The target is a DUF4352 domain-containing protein from Clostridium.

Target sequence: MDPASNNEISTLFTRENITFILAFIGSIGTISGWAYSFATSRKNIAVNVIAYKVRQDKALFYLSFTNKSRLPISITALSVQINGVYYPCRHIPQKVVSTQRAVNGKIVSSYDYFSIQIPIEIGSLGSTSGYVLFVLPKGVYIPDSKALNLQISSNRGKAIEMKLTLDQTKDIL

Starting minibinder: PFINGKYEVIVEIEYGYPDNMINAILWVYDEDGNIIIDGELIADEELEDDSEETLERAKEEIWEKAIEVVEKRLQ

Predicted starting complex, target first:
Amino acid sequence: MDPASNNEISTLFTRENITFILAFIGSIGTISGWAYSFATSRKNIAVNVIAYKVRQDKALFYLSFTNKSRLPISITALSVQINGVYYPCRHIPQKVVSTQRAVNGKIVSSYDYFSIQIPIEIGSLGSTSGYVLFVLPKGVYIPDSKALNLQISSNRGKAIEMKLTLDQTKDIL
Amino acid sequence: PFINGKYEVIVEIEYGYPDNMINAILWVYDEDGNIIIDGELIADEELEDDSEETLERAKEEIWEKAIEVVEKRLQ
């Protein structure tokens, strides 16, 4: 038996081990990249409740949306989850708040505020705000709870799930 | 217009979702700037529906109510 032949078999086995290790590292790198992309996708939009009012099957929110990405984003749907079912907000603007001031029978100021138009366009690292109206089907009520699950669909990646915290100090609409 | 311009009558109307409520607050000042009525709630009610016609009718009724309140207060 030739010692050089055993050395060559050992070298081939070591070479096969190196190839396996590199494939394994590549697989871990791919999984890690996917996990990083997933984590950063989940953090690309932030939502803050500025004010709200909930009444049975209707909820009006004044939300701010922040695009944490360096790329423009378009929010294409907003839904609340109630008992495992997703219900979309009103997509077409509707008058939700109206104020009027009259002095001696003359209107001196009048403001109508409409629910936000879907899609919501947000520039790179930008933010926007607006009224978001939910009107649920008969028999579906918004729970009296301190949190509400929101789903955000966009033109970038999978829908984002988040929890809106309903702080009582914001129940001012 | 109210009482030959001797008084400043201010009505602030607010309407909104989700409860479809309208309210109105009345201020009245005399020609010297003295307060006659200081932020009196003269309407606070739920509208029949959310149509523009109902809202505009409610605003007209609120103005009529404001005139009545002022006239009674100034008797």

All structures and binding effects here are computed estimates, and only experiment could confirm them.

The first variant combines D19N and E52D. The binder's loop residue D19 rests against target R55, and its helical E52 forms a salt bridge with target K95. Swap these in and the binder ends up weaker, by prediction. N19 still touches R55, but D52 has no steady contact, perhaps because aspartate is too short to reach K95. Either substitution could be responsible, and the starting design remains the template, the best design so far.

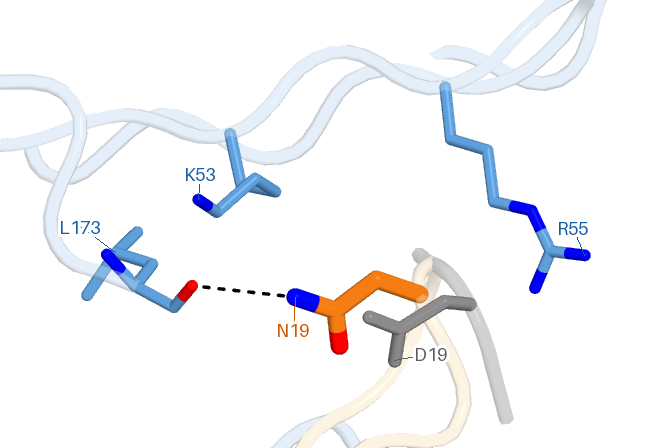
D19N near target K53, R55 and L173, with the old side chain gray, the new one orange and target residues blue. The close-ups each come from a single predicted structure, whose polar contacts are dashed; some don't hold up in repeat predictions, and the text doesn't count them.

F2W enlarges a loop residue that has no steady contact with the target. The computed consequence for complex formation is essentially nil. W2 reaches target N104 and G105, but this peripheral contact seems to add little, and F2 stays.

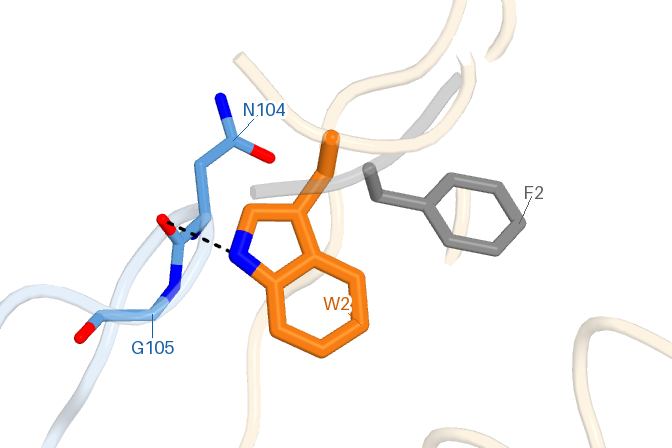
F2W beside target N104 and G105.

Next come E12A and E52L. E12, on the binder's first strand, packs and pairs its charge with target R101, while E52 pairs with target K95. This form is predicted to perform far worse than the template. The complex cannot be placed reliably, so there are no new contacts to read. Removing both acids from their basic partners is a plausible cause, though their shares are unknown.

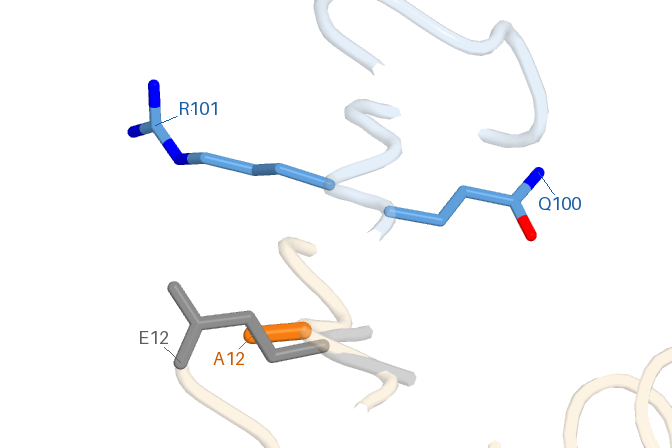
E12A with target Q100 and R101.

G16F puts a ring at the end of the first strand, where glycine only grazes target V96 and V97. The variant is predicted to bind far better and becomes the template. F16 lies against target V97 and L173, probably covering hydrophobic surface that glycine leaves bare. The neighboring Y17 gives up a hydrogen bond to target Q94 but settles against K95, V97 and S98.

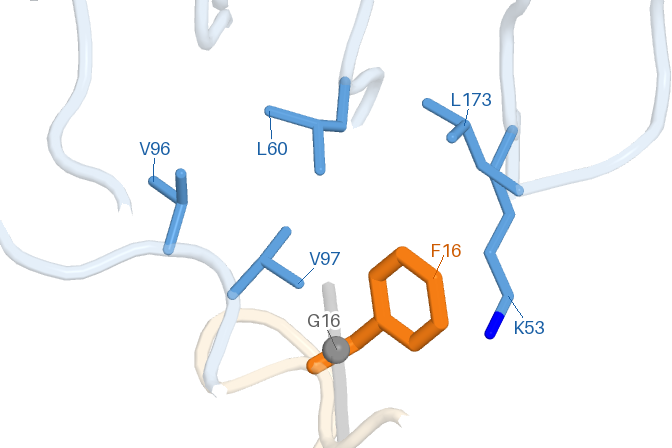
G16F among target K53, L60, V96, V97 and L173.

Y17D and M21W follow. Y17 lies along target K95 through S98, with a backbone hydrogen bond to V96, and M21, on the second strand, just brushes target K53 and R55. Carrying both, the binder is expected to bind worse than the template. D17 keeps the backbone bond and gains a salt bridge to K95, and W21 meets R55. However, the packing along V96 to S98 disappears, as does a salt bridge between binder D19 and target K53, and the new contacts apparently do not compensate.

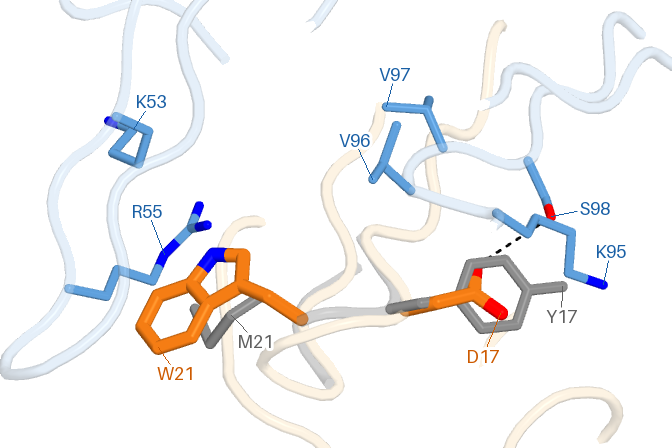
Y17D and M21W with target K53, R55 and K95 through S98.

F16Y adds a hydroxyl to the ring that sits on target V97 and L173. Swap it in and predicted binding stays about level. Y16 keeps those contacts and also touches target L60, suggesting that the ring is what counts. The template keeps F16.

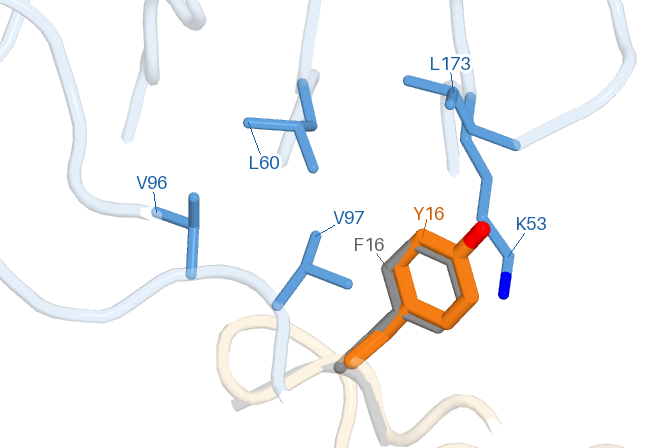
F16Y among target K53, L60, V96, V97 and L173.

E8I and Y15F both alter the first strand, where E8 leans on target V103 and Y15 makes a backbone hydrogen bond to target S98. The computed consequence is a loss of affinity. F15 keeps the backbone bond, while I8 only skims V103 and N104. That looser contact may contribute, but the substitutions cannot be separated.

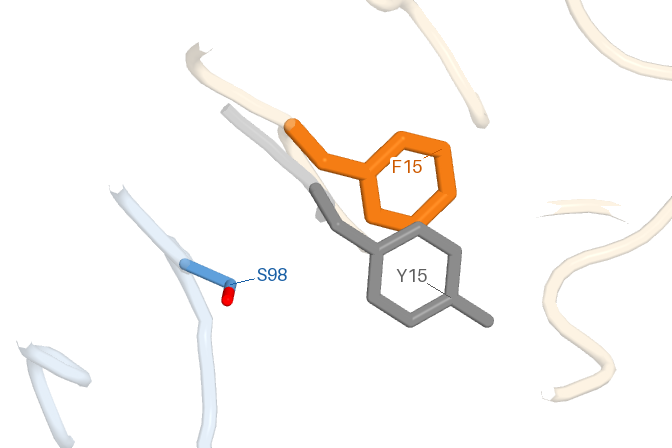
Y15F opposite target S98.

Y17F removes the hydroxyl from the tyrosine lying along target K95 through S98. This form performs worse than the template in the prediction. F17 keeps the same packing and backbone bond, so its own contacts do not explain the drop. Binder D19 again loses its salt bridge to target K53, which may reflect a small shift of the loop.

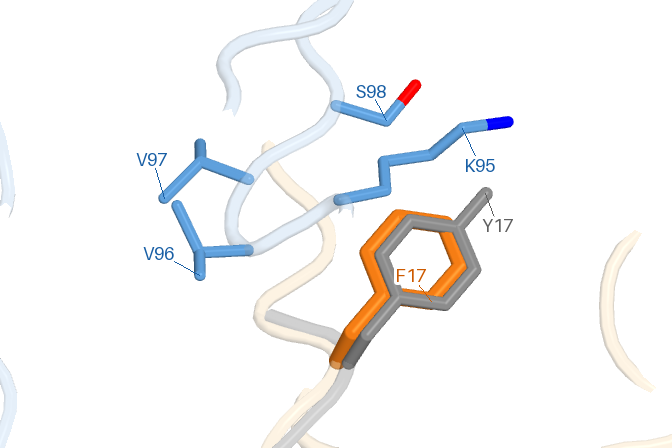
Y17F along target K95 through S98.

E8N is paired with W63F. E8 contacts target V103, and W63, on the helix, rests on target N104 and G105. The modelled variant is on a par with the template, which stays unchanged. N8 hydrogen-bonds to N104, F63 packs against target A102, and binder F2 now touches G105, so the new contacts may simply offset the old.

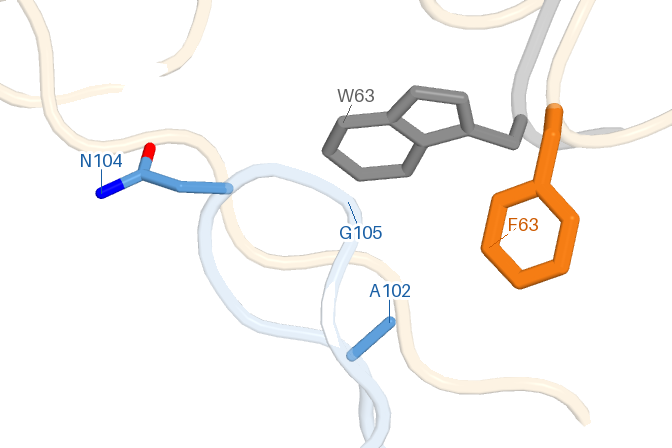
W63F near target A102, N104 and G105.

Y15H changes a residue that holds target S98 through its backbone. Carrying it, the binder is expected to bind like the template. H15 makes the same bond, which needs no particular side chain.

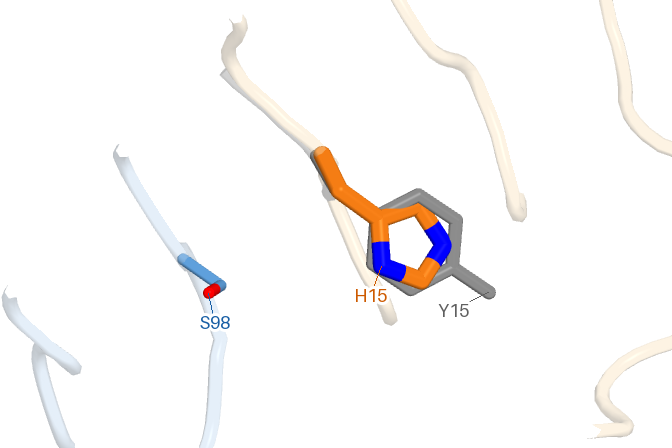
Y15H opposite target S98.

Y7F trims a first-strand residue that scarcely reaches target N104. Swap it in and the binder ends up with much the same predicted affinity. F7 is equally remote, so there is probably little to gain or lose.

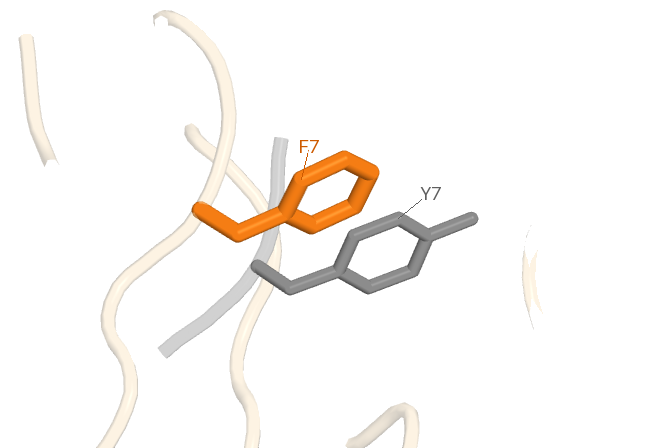
Y7F, with no target residue close enough to be drawn.

E12D and P18I come together. In this template E12 only grazes target Q100 and R101, while the loop residue P18 touches target V96 and L133 and makes a backbone hydrogen bond to K58. The computed consequence is a gain, and the pair joins F16 in the template. D12 restores packing and a salt bridge with R101. I18 lies against target K53, K58, A59 and L60, where a branched hydrocarbon should suit both the nonpolar residues and the lysines' aliphatic stems. Both changes look useful, but neither is tested alone.

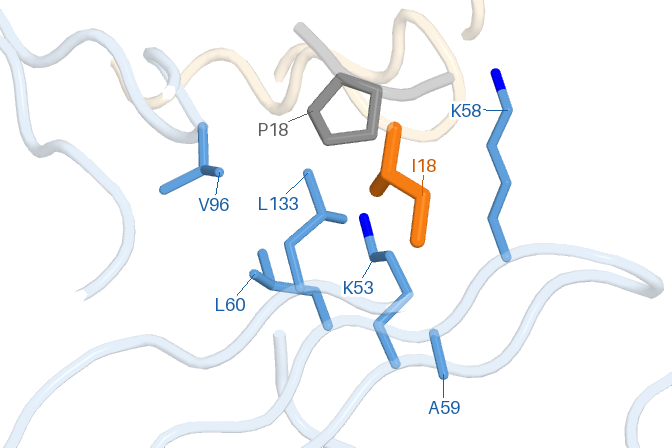
P18I among target K53, K58, A59, L60, V96 and L133.

Y15N replaces a tyrosine that now packs against target S98 as well as bonding to its backbone. This form is predicted to match the template. N15 loses the packing but keeps the bond, again suggesting that the main chain does the work.

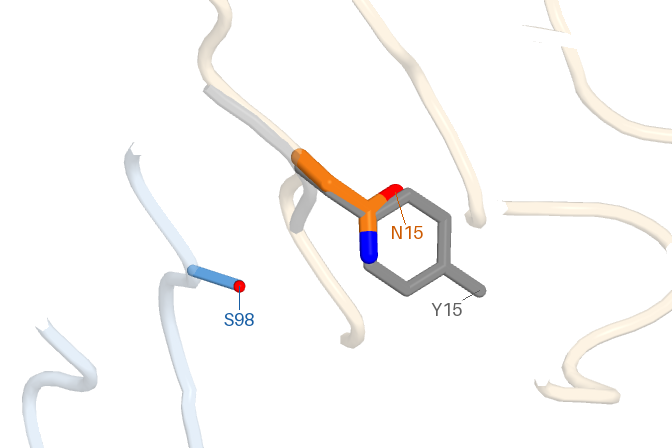
Y15N opposite target S98.

The next variant carries I10L and D19M. I10, on the first strand, packs against target R101 and V103, and D19 forms salt bridges with target K53 and R55. Its modelled performance is far worse than the template's. L10 keeps the same partners, but M19 cannot pair with the basic residues and instead lies on K53, K58, A59 and L60, while binder I18 loses its hold on K53 and A59. Lost charge pairing and a rearranged loop seem the likelier cause, although I10L cannot be excluded.

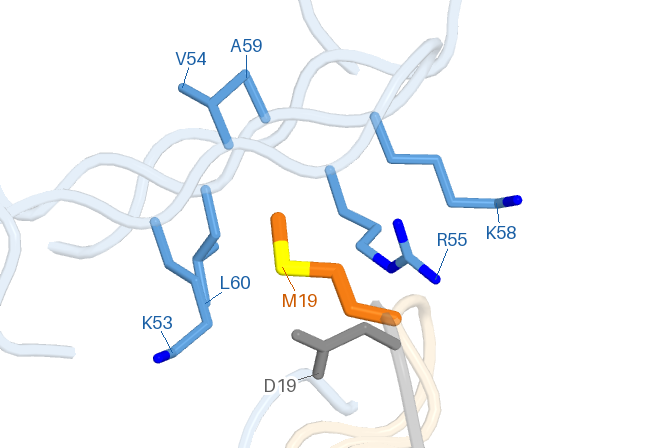
D19M near target K53, V54, R55, K58, A59 and L60.

I13E is combined with Y17R. I13 pairs with target Q100 through the backbone, and Y17 lies along target K95 through S98. Carrying both, the binder is expected to bind about as well as the template, which is retained. E13 adds a hydrogen bond to Q100, while R17 keeps its backbone bond and packs only on K95 and V96. A gain may be masking a loss, or arginine's long side chain may be an adequate stand-in.

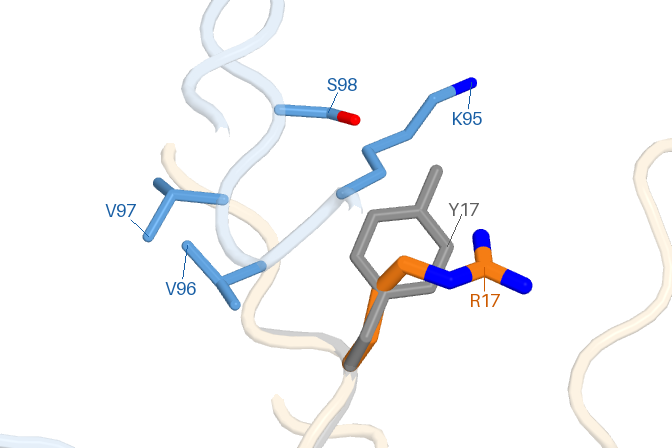
Y17R along target K95 through S98.

V11L lengthens a strand residue whose backbone bonds to target A102. Swap it in and predicted binding is about the same. L11 keeps that bond, and binder E8 slips off target V103 at no apparent cost.

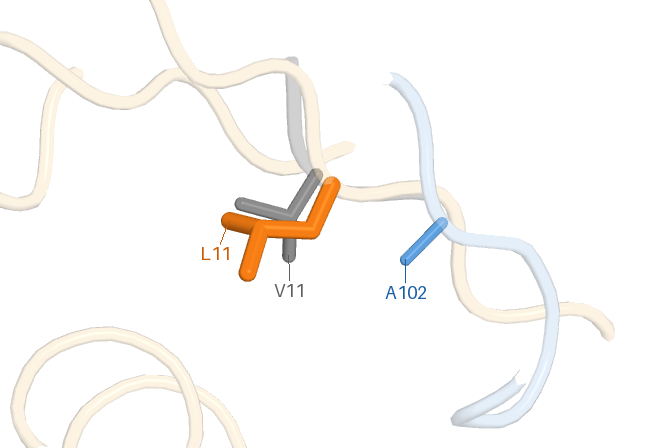
V11L opposite target A102.

I13G removes the side chain from the residue paired with target Q100. The computed consequence is no real difference. G13 preserves the backbone bond, presumably the main job of this position. Binder K59 loses its hydrogen bond to Q100, while Y17 gains one to target S98.

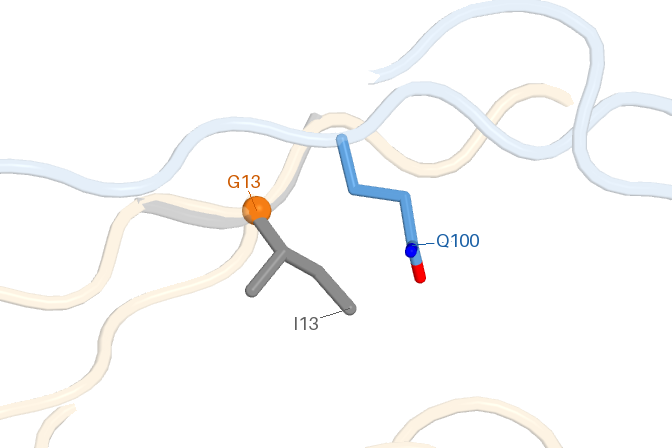
I13G opposite target Q100.

The best design overall carries E12D, G16F and P18I. It is predicted to bind far better than the starting design, with a confidently modelled interface.

Final sequence: PFINGKYEVIVDIEYFYIDNMINAILWVYDEDGNIIIDGELIADEELEDDSEETLERAKEEIWEKAIEVVEKRLQ

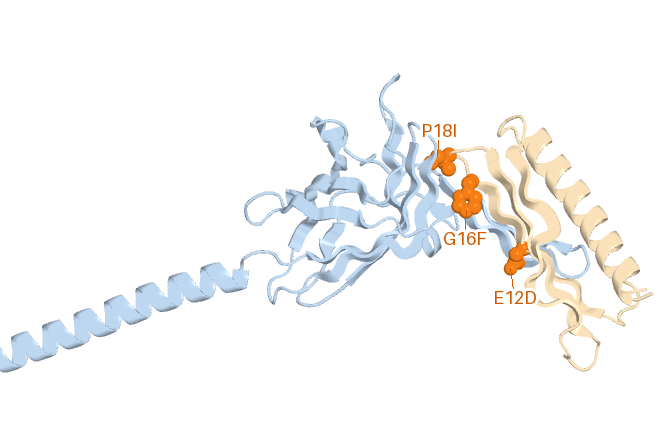
The final complex, target pale blue and binder pale orange, with side chains that differ from the start as orange spheres.

The predictions favor a binder that lays a strand alongside target V96 to N104, with backbone hydrogen bonds from positions 9, 11, 13, 15 and 17. Side chains at 11, 13 and 15 have some latitude, and extra contacts near target N104 and G105 bring no evident benefit.

The clearest modelled gain comes from an aromatic ring at binder position 16, phenylalanine or tyrosine, against target V97, L173 and L60. Tyrosine is the safest choice at 17, where phenylalanine is predicted to weaken binding. Isoleucine at 18, against target K58 to L60, and aspartate at 12, facing R101, are favored as a pair. Aspartate at 19 complements target K53 and R55. The predictions argue against leaving position 16 without a side chain, and against stripping the acids at 12, 19 and 52 that can meet the target's basic residues, though those acids are only ever removed alongside another substitution.